# Reshaping an antibody Fv against an Hpt domain

The surface covered here is a helical face of the Hpt domain-containing protein from Aquirhabdus, with a greasy strip in the middle, acidic residues beside it and a patch of small residues at one edge. Hpt domains relay phosphate groups in bacterial signaling. The binder is an antibody Fv, a VH paired with a VL.

Target sequence: MSISNNAQINELQSLLGKDGFQGFLSSYLNDSQSYMKTIQSAYEQNDNALGLTAVHSLKGEIANIGATELGTLCQKLEIEFKAGQLKNSDVIIQAIQDELQKVNSSLRELL

Starting binder: VH: QVQLQQSGPELVRPGASVKMSCKASGYTLGSYEMHWVKQRPGQALEWIGMINEVFGFYTLNQKFRGKATLNVDKSSNTAYMQLSSLTSEDSAVYYCARGLLPLIYWGQGTTLTVSS VL: DIQMTQSPASLSASVGETVTITCRASENIRSKLTWYQQKQGKSPQLLVYNANNRAEGVPSRFSGSGSGTQFSLKINSLQPEDFGGYFCQHGVNSPITFGGGTKLEVK

Structure prediction before any mutation:
């Protein structure tokens, strides 16, 4: 099932109207990429507090659009930042980036 | 049409526990975040936490850890919040609200009065 | 945690006046600010999402502005139904926090 046609996206369009949804989607696309860059930077700098804050913010964006697989990956990364033990963080971060790009490509079709 | 119907007012003694309900209609619980919010008379809203069963998210405001517990019963399409070890500071109106950011669908509120 | 500071806490105005309510975030929240109206005894109602996007059905006399840490809600030409409570909320991460609220009263 395409992310661009799920129940949450359709409801946002209805609740916000055309202009409001366009604004939401533009903001989401920009902010999710920014949080992703912050997550990568936090990992490289071993800054777990920054990473935790950034992944929390990305989870909020993801919940709004109903991207379940992406949400599960973000939860796994959150656990590693909280623990300060980055056993699988590089693999999890790559998986998040790949899934985010797939999700966002689908959502850009609605602009 | 999405509606959130909350349980009726509660009058309880200090030290007791209370369980409030929030019944959803117009959609199936689990795929959207369900948030709980506290509002004392004349005061600002205070976020308690949220649960999203599909994503496995469960987050409480640290202030409410040990105070509040959130649950969902899919069979009755009802969300629950339990508050324990009640004090007069817990006297408030409590709202459930379904998450999309922003919080758009709100229940009508449940008034809790904790009185000795 | 992101703290939201809202001002003024109380505001008296007459029908036809223009008023402005402000919220300041303790850190950059981009445009992730939501405004609600809350009439006495009622649950909150969405007014503005994402700083400046009116929700469907909200009159054009309501306008939101700002980004980063400074945000405003402006109500042009107040109508009798506009008196009540107003508050902001950030939508960046958990915990969600709200401004302290503004009580808009008829003069």
């Amino acid at each position: 099932m395409s992310i661009s046609n799920n129940a949450q996206i359709n409801e946002l369009q209805s609740l916000l109207g055309k202009d409001g949804f366009q604004g939401f989607l533009s903001s989401y696309l920009n902010d999710s990429q920014s949080y992703m860059k912050t997550i990568q930077s936090a990992y490289e700098q071993n800054d777990n507090a920054l990473g935790l804050t950034a992944v929390h913010s990305l989870k909020g964006e993801i919940a709004n659009i109903g991207a379940t697989e992406l949400g599960t990956l973000c939860q796994k990364l959150e656990i590693e930042f909280k623990a300060g033990q980055l056993k699988n963080s590089d693999v999890i971060i790559q998986a998040i980036q790949d899934e985010l790009q797939k999700v966002n490509s689908s959502l850009r079709e609605l602009l | 049409q999405v509606q959130l119907q909350q349980s009726g007012p509660e009058l309880v003694r200090p030290g007791a526990s209370v369980k409030m309900s929030c019944k959803a209609s117009g959609y199936t619980l689990g795929s959207y975040e369900m948030h709980w919010v506290k509002q004392r008379p004349g005061q600002a809203l205070e976020w308690i936490g949220m649960i999203n069963e599909v994503f496995g998210f469960y987050t409480l405001n640290q202030k409410f850890r040990g105070k509040a517990t959130l649950n969902v019963d899919k069979s009755s399409n009802t969300a629950y919040m339990q508050l324990s070890s009640l004090t007069s500071e817990d006297s408030a109106v409590y709202y459930c609200a379904r998450g999309l950011l922003p919080l758009i669908y709100w229940g009508q509120g449940t008034t809790l009065t904790v009185s000795s | 945690d992101i703290q939201m500071t809202q001002s003024p806490a109380s505001l008296s105005a007459s029908v036809g006046e223009t008023v402005t309510i402000t919220c300041r975030a303790s850190e950059n929240i981009r445009s992730k600010l939501t405004w609600y109206q809350q009439k006495q005894g009622k649950s909150p109602q969405l007014l503005v999402y994402n700083a400046n996007n009116r929700a469907e059905g909200v009159p054009s006399r309501f306008s939101g502005s700002g980004s980063g840490t400074q945000f405003s809600l402006k109500i042009n030409s107040l109508q009798p139904e506009d008196f009540g409570g107003y508050f902001c909320q950030h939508g960046v991460n958990s915990p969600i926090t709200f401004g302290g609220g503004t009580k808009l009263e008829v003069k």

Residues are numbered sequentially along each chain. The greasy strip comprises target L12, L15, L16 and F24. VH L100, L101 and I104 lay on or near it, with VL Y49 on L16 and F24. Around it, VH R98 formed a salt bridge with target E11, and VL R30 and K32 did the same with D31. VH F55 covered the small-residue patch, I62, A63, G66, A67 and T68, while VH F57 sat against K59 and Q75.

Structures and outcomes alike are computed, not measured: each effect comes from comparing how a structure prediction model scored the interface before and after a change. The parent is the best design so far, and whether any design really binds is unknown.

## 1. VH N52->H

The first variant changed one CDR-H2 residue, N52->H. It is predicted to bind more tightly than the starting design, and it became the parent. Neither asparagine nor histidine held a lasting contact with the target. The visible shift was at VH L101, which moved off N64 and onto L12 and L16. More greasy contact there may have helped, but how H52 would cause it is unclear.

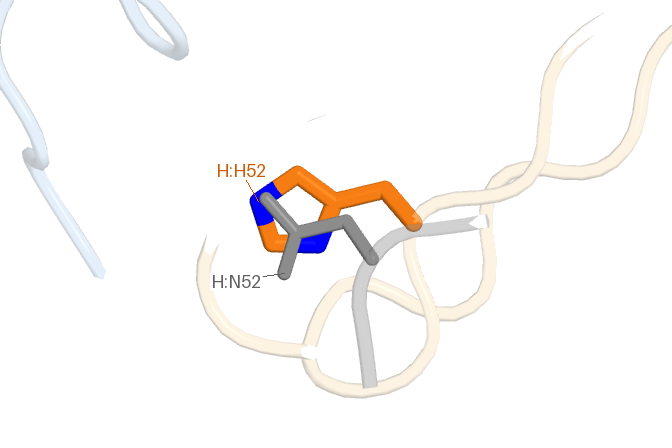
VH N52->H, with the old side chain in gray and the new one in orange; no target residue is close enough to be drawn. Each close-up shows one of several predicted models, with close polar atoms joined by dashes; the text counts only contacts that most of the models share.

## 2. VH F55->W/VH L100->F/VL R54->Y

This variant enlarged two VH loop residues, F55->W in CDR-H2 and L100->F in CDR-H3, and added VL R54->Y. The calculation disfavored it, so the parent stayed. W55 spread over more of the small-residue patch than F55 had, from I62 to G71. F100 kept L12 and N64 but lost E11, and VL position 54 only grazed L16 either way. Meanwhile VH L101 came away from L12 and L16, a loss of greasy contact that may have outweighed the gain at W55. The three effects cannot be separated.

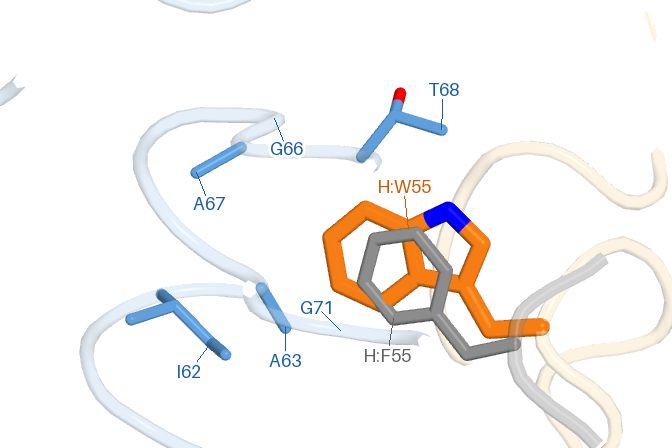
VH F55->W beside target I62, A63, G66, A67, T68 and G71.

## 3. VH Y32->S/VH F57->N/VH L100->S

Here three large side chains became small or polar: Y32->S, F57->N and L100->S, one in each VH CDR. The variant is predicted to bind far more weakly than the parent, which was kept. In the parent, Y32 touched Q8 and hydrogen-bonded to E11, F57 lay against K59, G71 and Q75, and L100 covered E11, L12 and N64. The model could not place the variant reliably, so its new contacts cannot be read. Serine and asparagine offer much less greasy surface, a likely part of the loss.

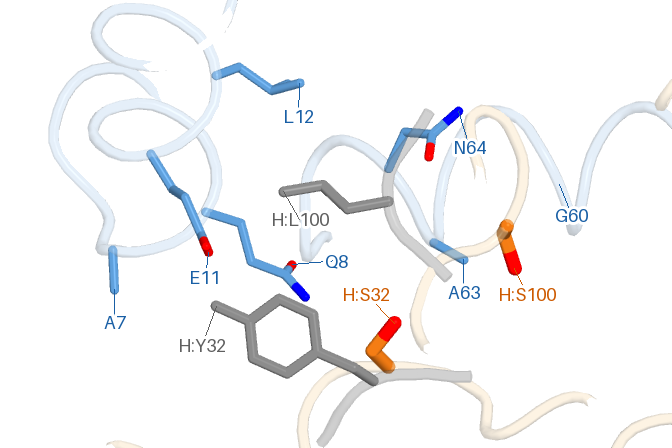
VH L100->S and Y32->S laid onto the earlier design's pose, near target Q8, E11, L12 and N64.

## 4. VH Y32->H/VH R98->Q

Two VH residues facing target E11 changed together, Y32->H and R98->Q. Again the predicted loss was large, and the parent carried on. Y32 had hydrogen-bonded to E11 and R98 had paired with it through a salt bridge. Glutamine has no charge to offer an acid, which probably hurt. No dependable placement was obtained for the variant, so the share owed to Y32 stays open.

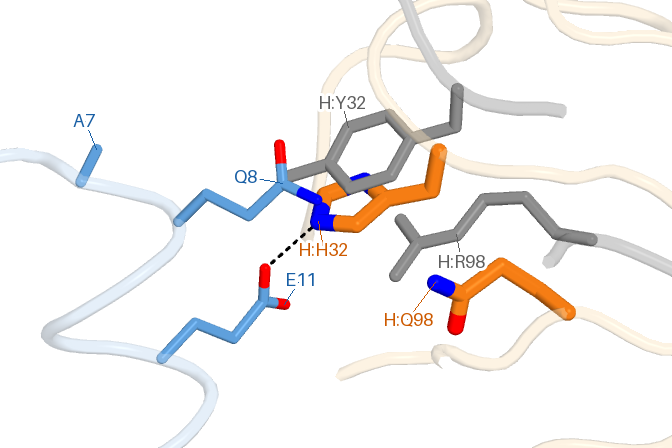
VH Y32->H and R98->Q near target A7, Q8 and E11.

## 5. VH L101->Y

One substitution, L101->Y, altered the tip of CDR-H3. It is predicted to bind more weakly, leaving the parent in place. L101 had rested on L12, L16 and F24, with its backbone hydrogen-bonded to N64. Y101 kept that backbone bond but lay against N64 instead of the greasy residues. Losing them is the likely cost, though VH Y105 gained L15 and VL Y49 gained G20.

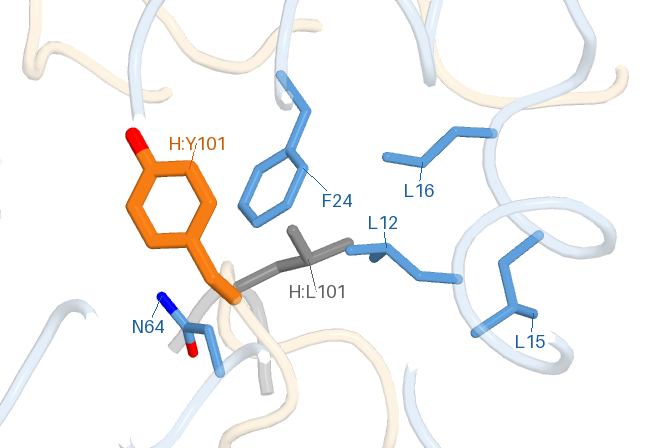
VH L101->Y near target L12, L15, L16, F24 and N64.

## 6. VL S94->N

The next variant made a small polar swap in CDR-L3, S94->N. The calculation saw no clear difference, and the parent was retained. S94 had only skimmed H56, and N94 made no lasting contact at all. With so little contact to lose, a flat result is unsurprising.

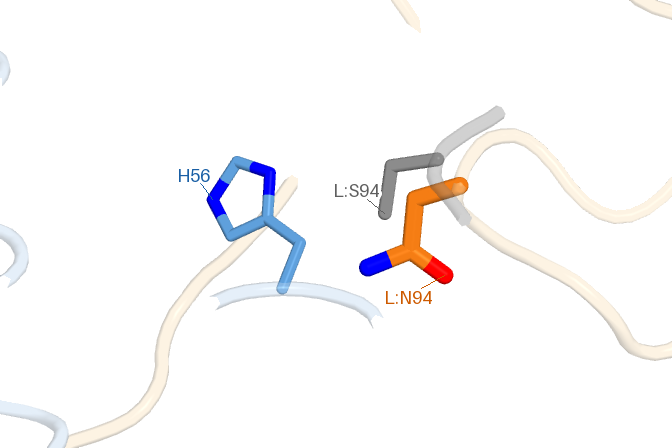
VL S94->N near target H56.

## 7. VH L101->D/VL V92->G

Position 101 changed again, now L101->D, along with V92->G in CDR-L3. This pair is predicted to bind far more weakly, so it was dropped. D101 kept the backbone hydrogen bond to N64 but lost L12, L16 and F24. A charged side chain is poorly suited to that greasy strip. G92 also lost the backbone hydrogen bond that V92 had made to S57, so the aspartate may not bear all the blame.

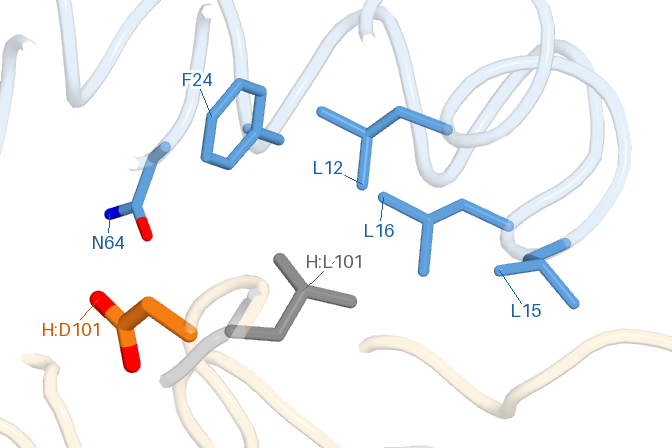
VH L101->D near target L12, L15, L16, F24 and N64.

## 8. VH L100->I/VL V92->I

Two conservative swaps came together, L100->I in CDR-H3 and V92->I in CDR-L3. The variant came out about level with the parent, which was kept. I100 still covered E11 and L12, trading N64 for Q8, and I92 preserved the backbone hydrogen bond to S57. Side chains of similar size and greasiness seem to do much the same work here.

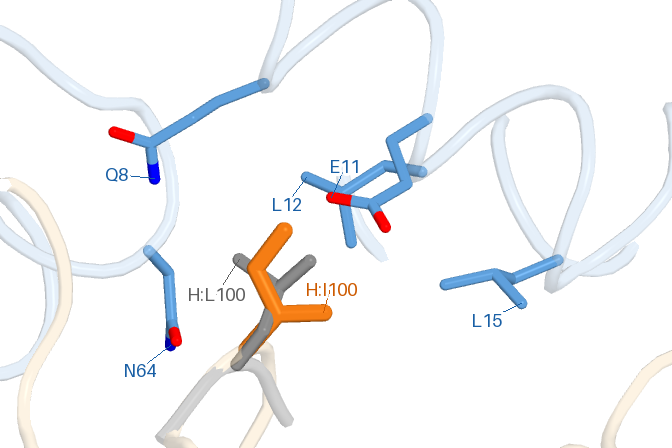
VH L100->I near target Q8, E11, L12, L15 and N64.

## 9. VH Y105->K/VL R30->G

This variant paired Y105->K, late in CDR-H3, with R30->G in CDR-L1. Its predicted binding fell sharply, and the parent was unchanged. Y105 had hydrogen-bonded to E11, whereas K105 settled on nothing. R30 had held D31 by a salt bridge and hydrogen-bonded to S34; glycine, with no side chain, lost both. The missing charge opposite D31 is a plausible cause, but K105 may share it.

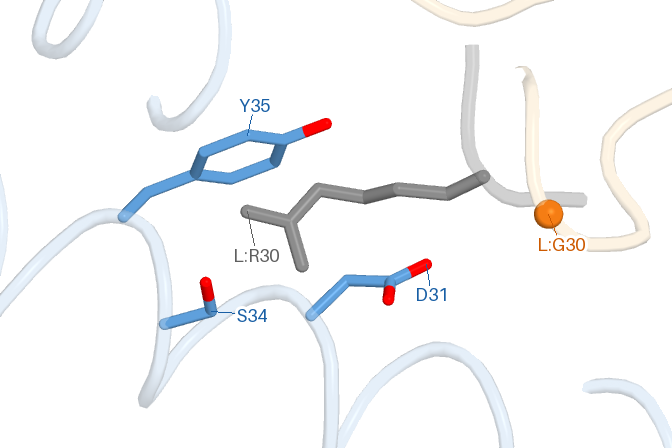
VL R30->G near target D31, S34 and Y35.

## 10. VH F57->M/VH L101->Y

L101->Y returned, this time with F57->M in CDR-H2. The pair is strongly disfavored by the calculation, and the parent held. M57 kept K59 but lost G71 and Q75. Y101 reached F24 and N64 but not L12 or L16, and the backbone hydrogen bond from VH G56 to Q75 also vanished. Reduced contact at both sites probably contributed, in unknown proportions.

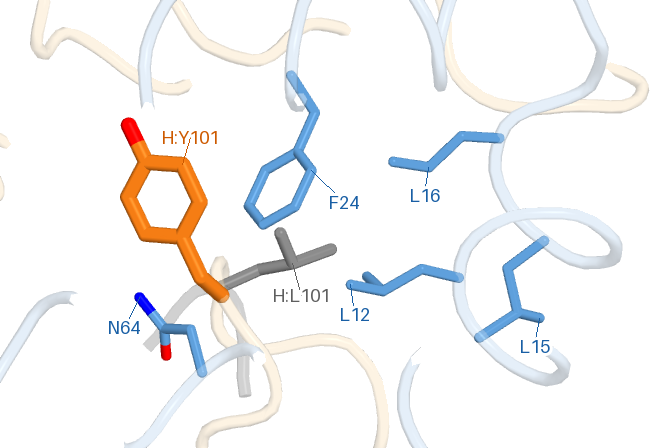
VH L101->Y near target L12, L15, L16, F24 and N64.

## 11. VH G56->D

A single CDR-H2 substitution followed, G56->D. It is predicted to bind more weakly than the parent, which remained. G56 had made a backbone hydrogen bond to Q75; D56 merely grazed that residue. The lost bond is the simplest explanation.

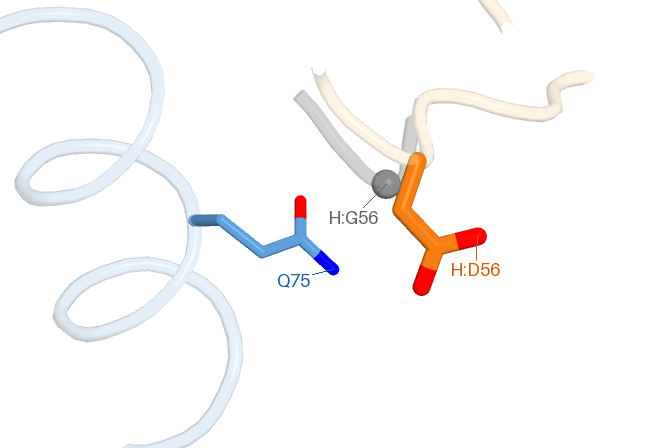
VH G56->D near target Q75.

## 12. VH R98->H/VL R30->G

Two arginines were replaced at once, R98->H in CDR-H3 and R30->G in CDR-L1. Predicted binding dropped by a wide margin, so the parent stood. The salt bridges to E11 and D31 both disappeared, and H98 only brushed L15. Histidine is mostly uncharged at neutral pH and glycine always is, so both acids probably lost their partners. VH Y32 gained contact with E11, evidently without making up for it.

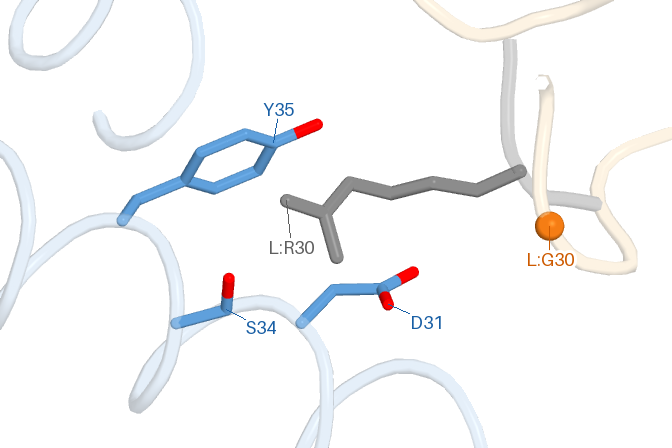
VL R30->G near target D31, S34 and Y35.

## 13. VH G56->N/VL V92->Y/VL P95->R

This variant combined G56->N in CDR-H2 with V92->Y and P95->R in CDR-L3. It was disfavored, and the parent was kept. The backbone hydrogen bonds from G56 to Q75 and from V92 to S57 were both lost, while position 95 met no target residue before or after. VH L101 also left L12 and L16. Lost contacts fit the result, but not one substitution in particular.

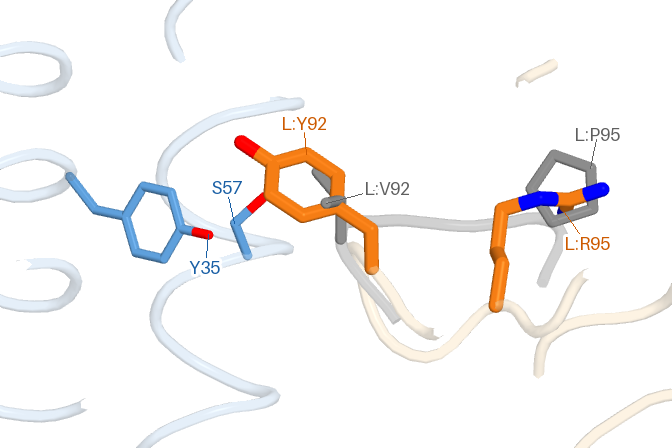
VL V92->Y and P95->R near target Y35 and S57.

## 14. VH G56->D/VH L101->Y/VH P102->L

Two earlier substitutions, G56->D and L101->Y, came back together, joined by P102->L in CDR-H3. This variant is predicted to bind more tightly and became the new parent. Y101 now lay on L16 and F24 with its backbone bond to N64 intact, so its aromatic ring probably gained a greasy footing it had lacked alone. L102 just reached L16, and the side chain of VL Y49 hydrogen-bonded to L16's backbone. There were losses too, including the bond from VH Y105 to E11. Whether P102->L or the combination made the difference is unresolved.

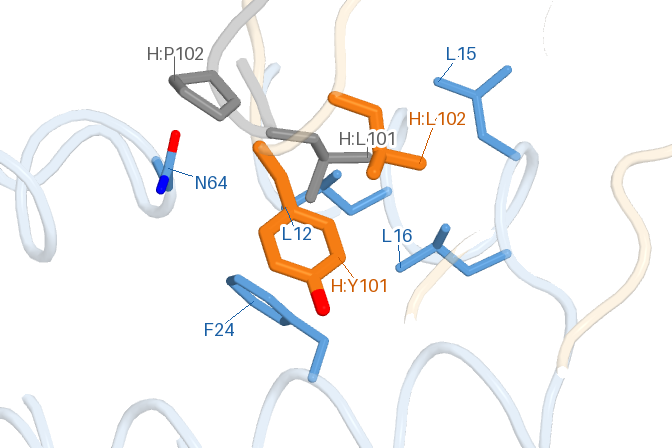
VH L101->Y and P102->L near target L12, L15, L16, F24 and N64.

## 15. VH F57->M/VL R54->L

F57->M was tried again on the new parent, with R54->L in CDR-L2. The calculation favored the pair, and both were carried forward. F57 had been touching only K59, and M57 still did, so methionine gave up little here. Position 54 had no lasting contact before or after. VH D56 gained a backbone hydrogen bond to K59, which may have helped, but neither substitution was tested alone in this setting.

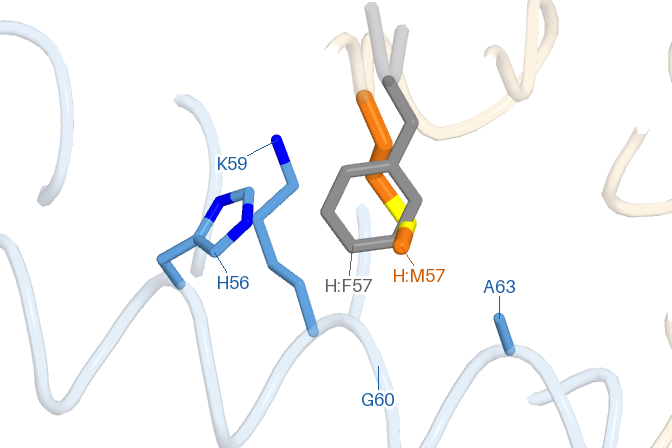
VH F57->M near target H56, K59, G60 and A63.

## 16. VH D56->P/VH L100->F

The last variant joined D56->P in CDR-H2 to L100->F in CDR-H3. It is predicted to bind far more weakly, so the parent was final. P56 kept the contacts of D56 with K59 and Q75, and F100 even added L15. Elsewhere, VH F55 lost a backbone hydrogen bond to K59 and Y101 lost L12. Removing the acid near K59 may have cost something, but the contacts do not account for so large a drop.

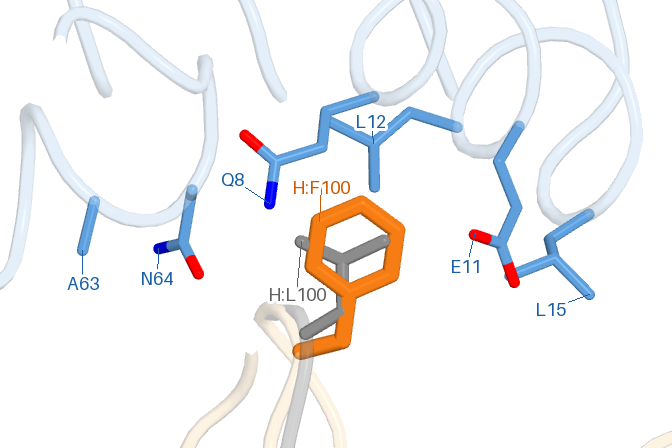
VH L100->F near target Q8, E11, L12, L15, A63 and N64.

## The final design

The best design was the variant with VH F57->M/VL R54->L. It carries VH N52->H, G56->D, F57->M, L101->Y and P102->L, plus VL R54->L, and is predicted to bind far more tightly than the starting design.

Final binder: VH: QVQLQQSGPELVRPGASVKMSCKASGYTLGSYEMHWVKQRPGQALEWIGMIHEVFDMYTLNQKFRGKATLNVDKSSNTAYMQLSSLTSEDSAVYYCARGLYLLIYWGQGTTLTVSS VL: DIQMTQSPASLSASVGETVTITCRASENIRSKLTWYQQKQGKSPQLLVYNANNLAEGVPSRFSGSGSGTQFSLKINSLQPEDFGGYFCQHGVNSPITFGGGTKLEVK

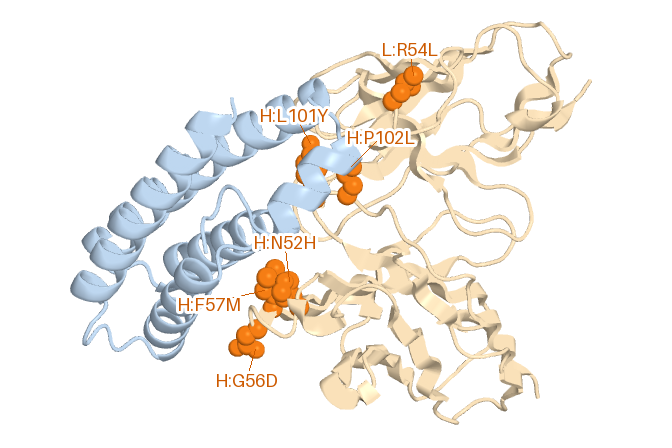
The whole final complex, target in pale blue and binder in pale orange, with the side chains that differ from the start as orange spheres.

## What this target wants from a binder

The predictions favor positive charge opposite the target's acids: VH R98 for E11 and VL R30 for D31. Every variant that removed either arginine fell far behind, though always with a second change.

The greasy strip calls for greasy or aromatic side chains. At VH 100, leucine served well and isoleucine looked equivalent; serine and phenylalanine appeared only in losing combinations. At VH 101, contact with L16 and F24 seems to matter more than the residue's name: leucine had it, tyrosine gained it fully only alongside D56 and L102, and aspartate lost it.

VH Y32 is best left alone on this evidence, since both replacements sat in variants with large predicted losses. Around K59 and Q75, context rules. D56 was disfavored alone yet belongs to the best design, and M57 failed in one setting and was accepted in another. The predictions therefore favor retesting such substitutions when their neighbors change, and avoiding changes that strip charge from the arginines or put it on the greasy strip.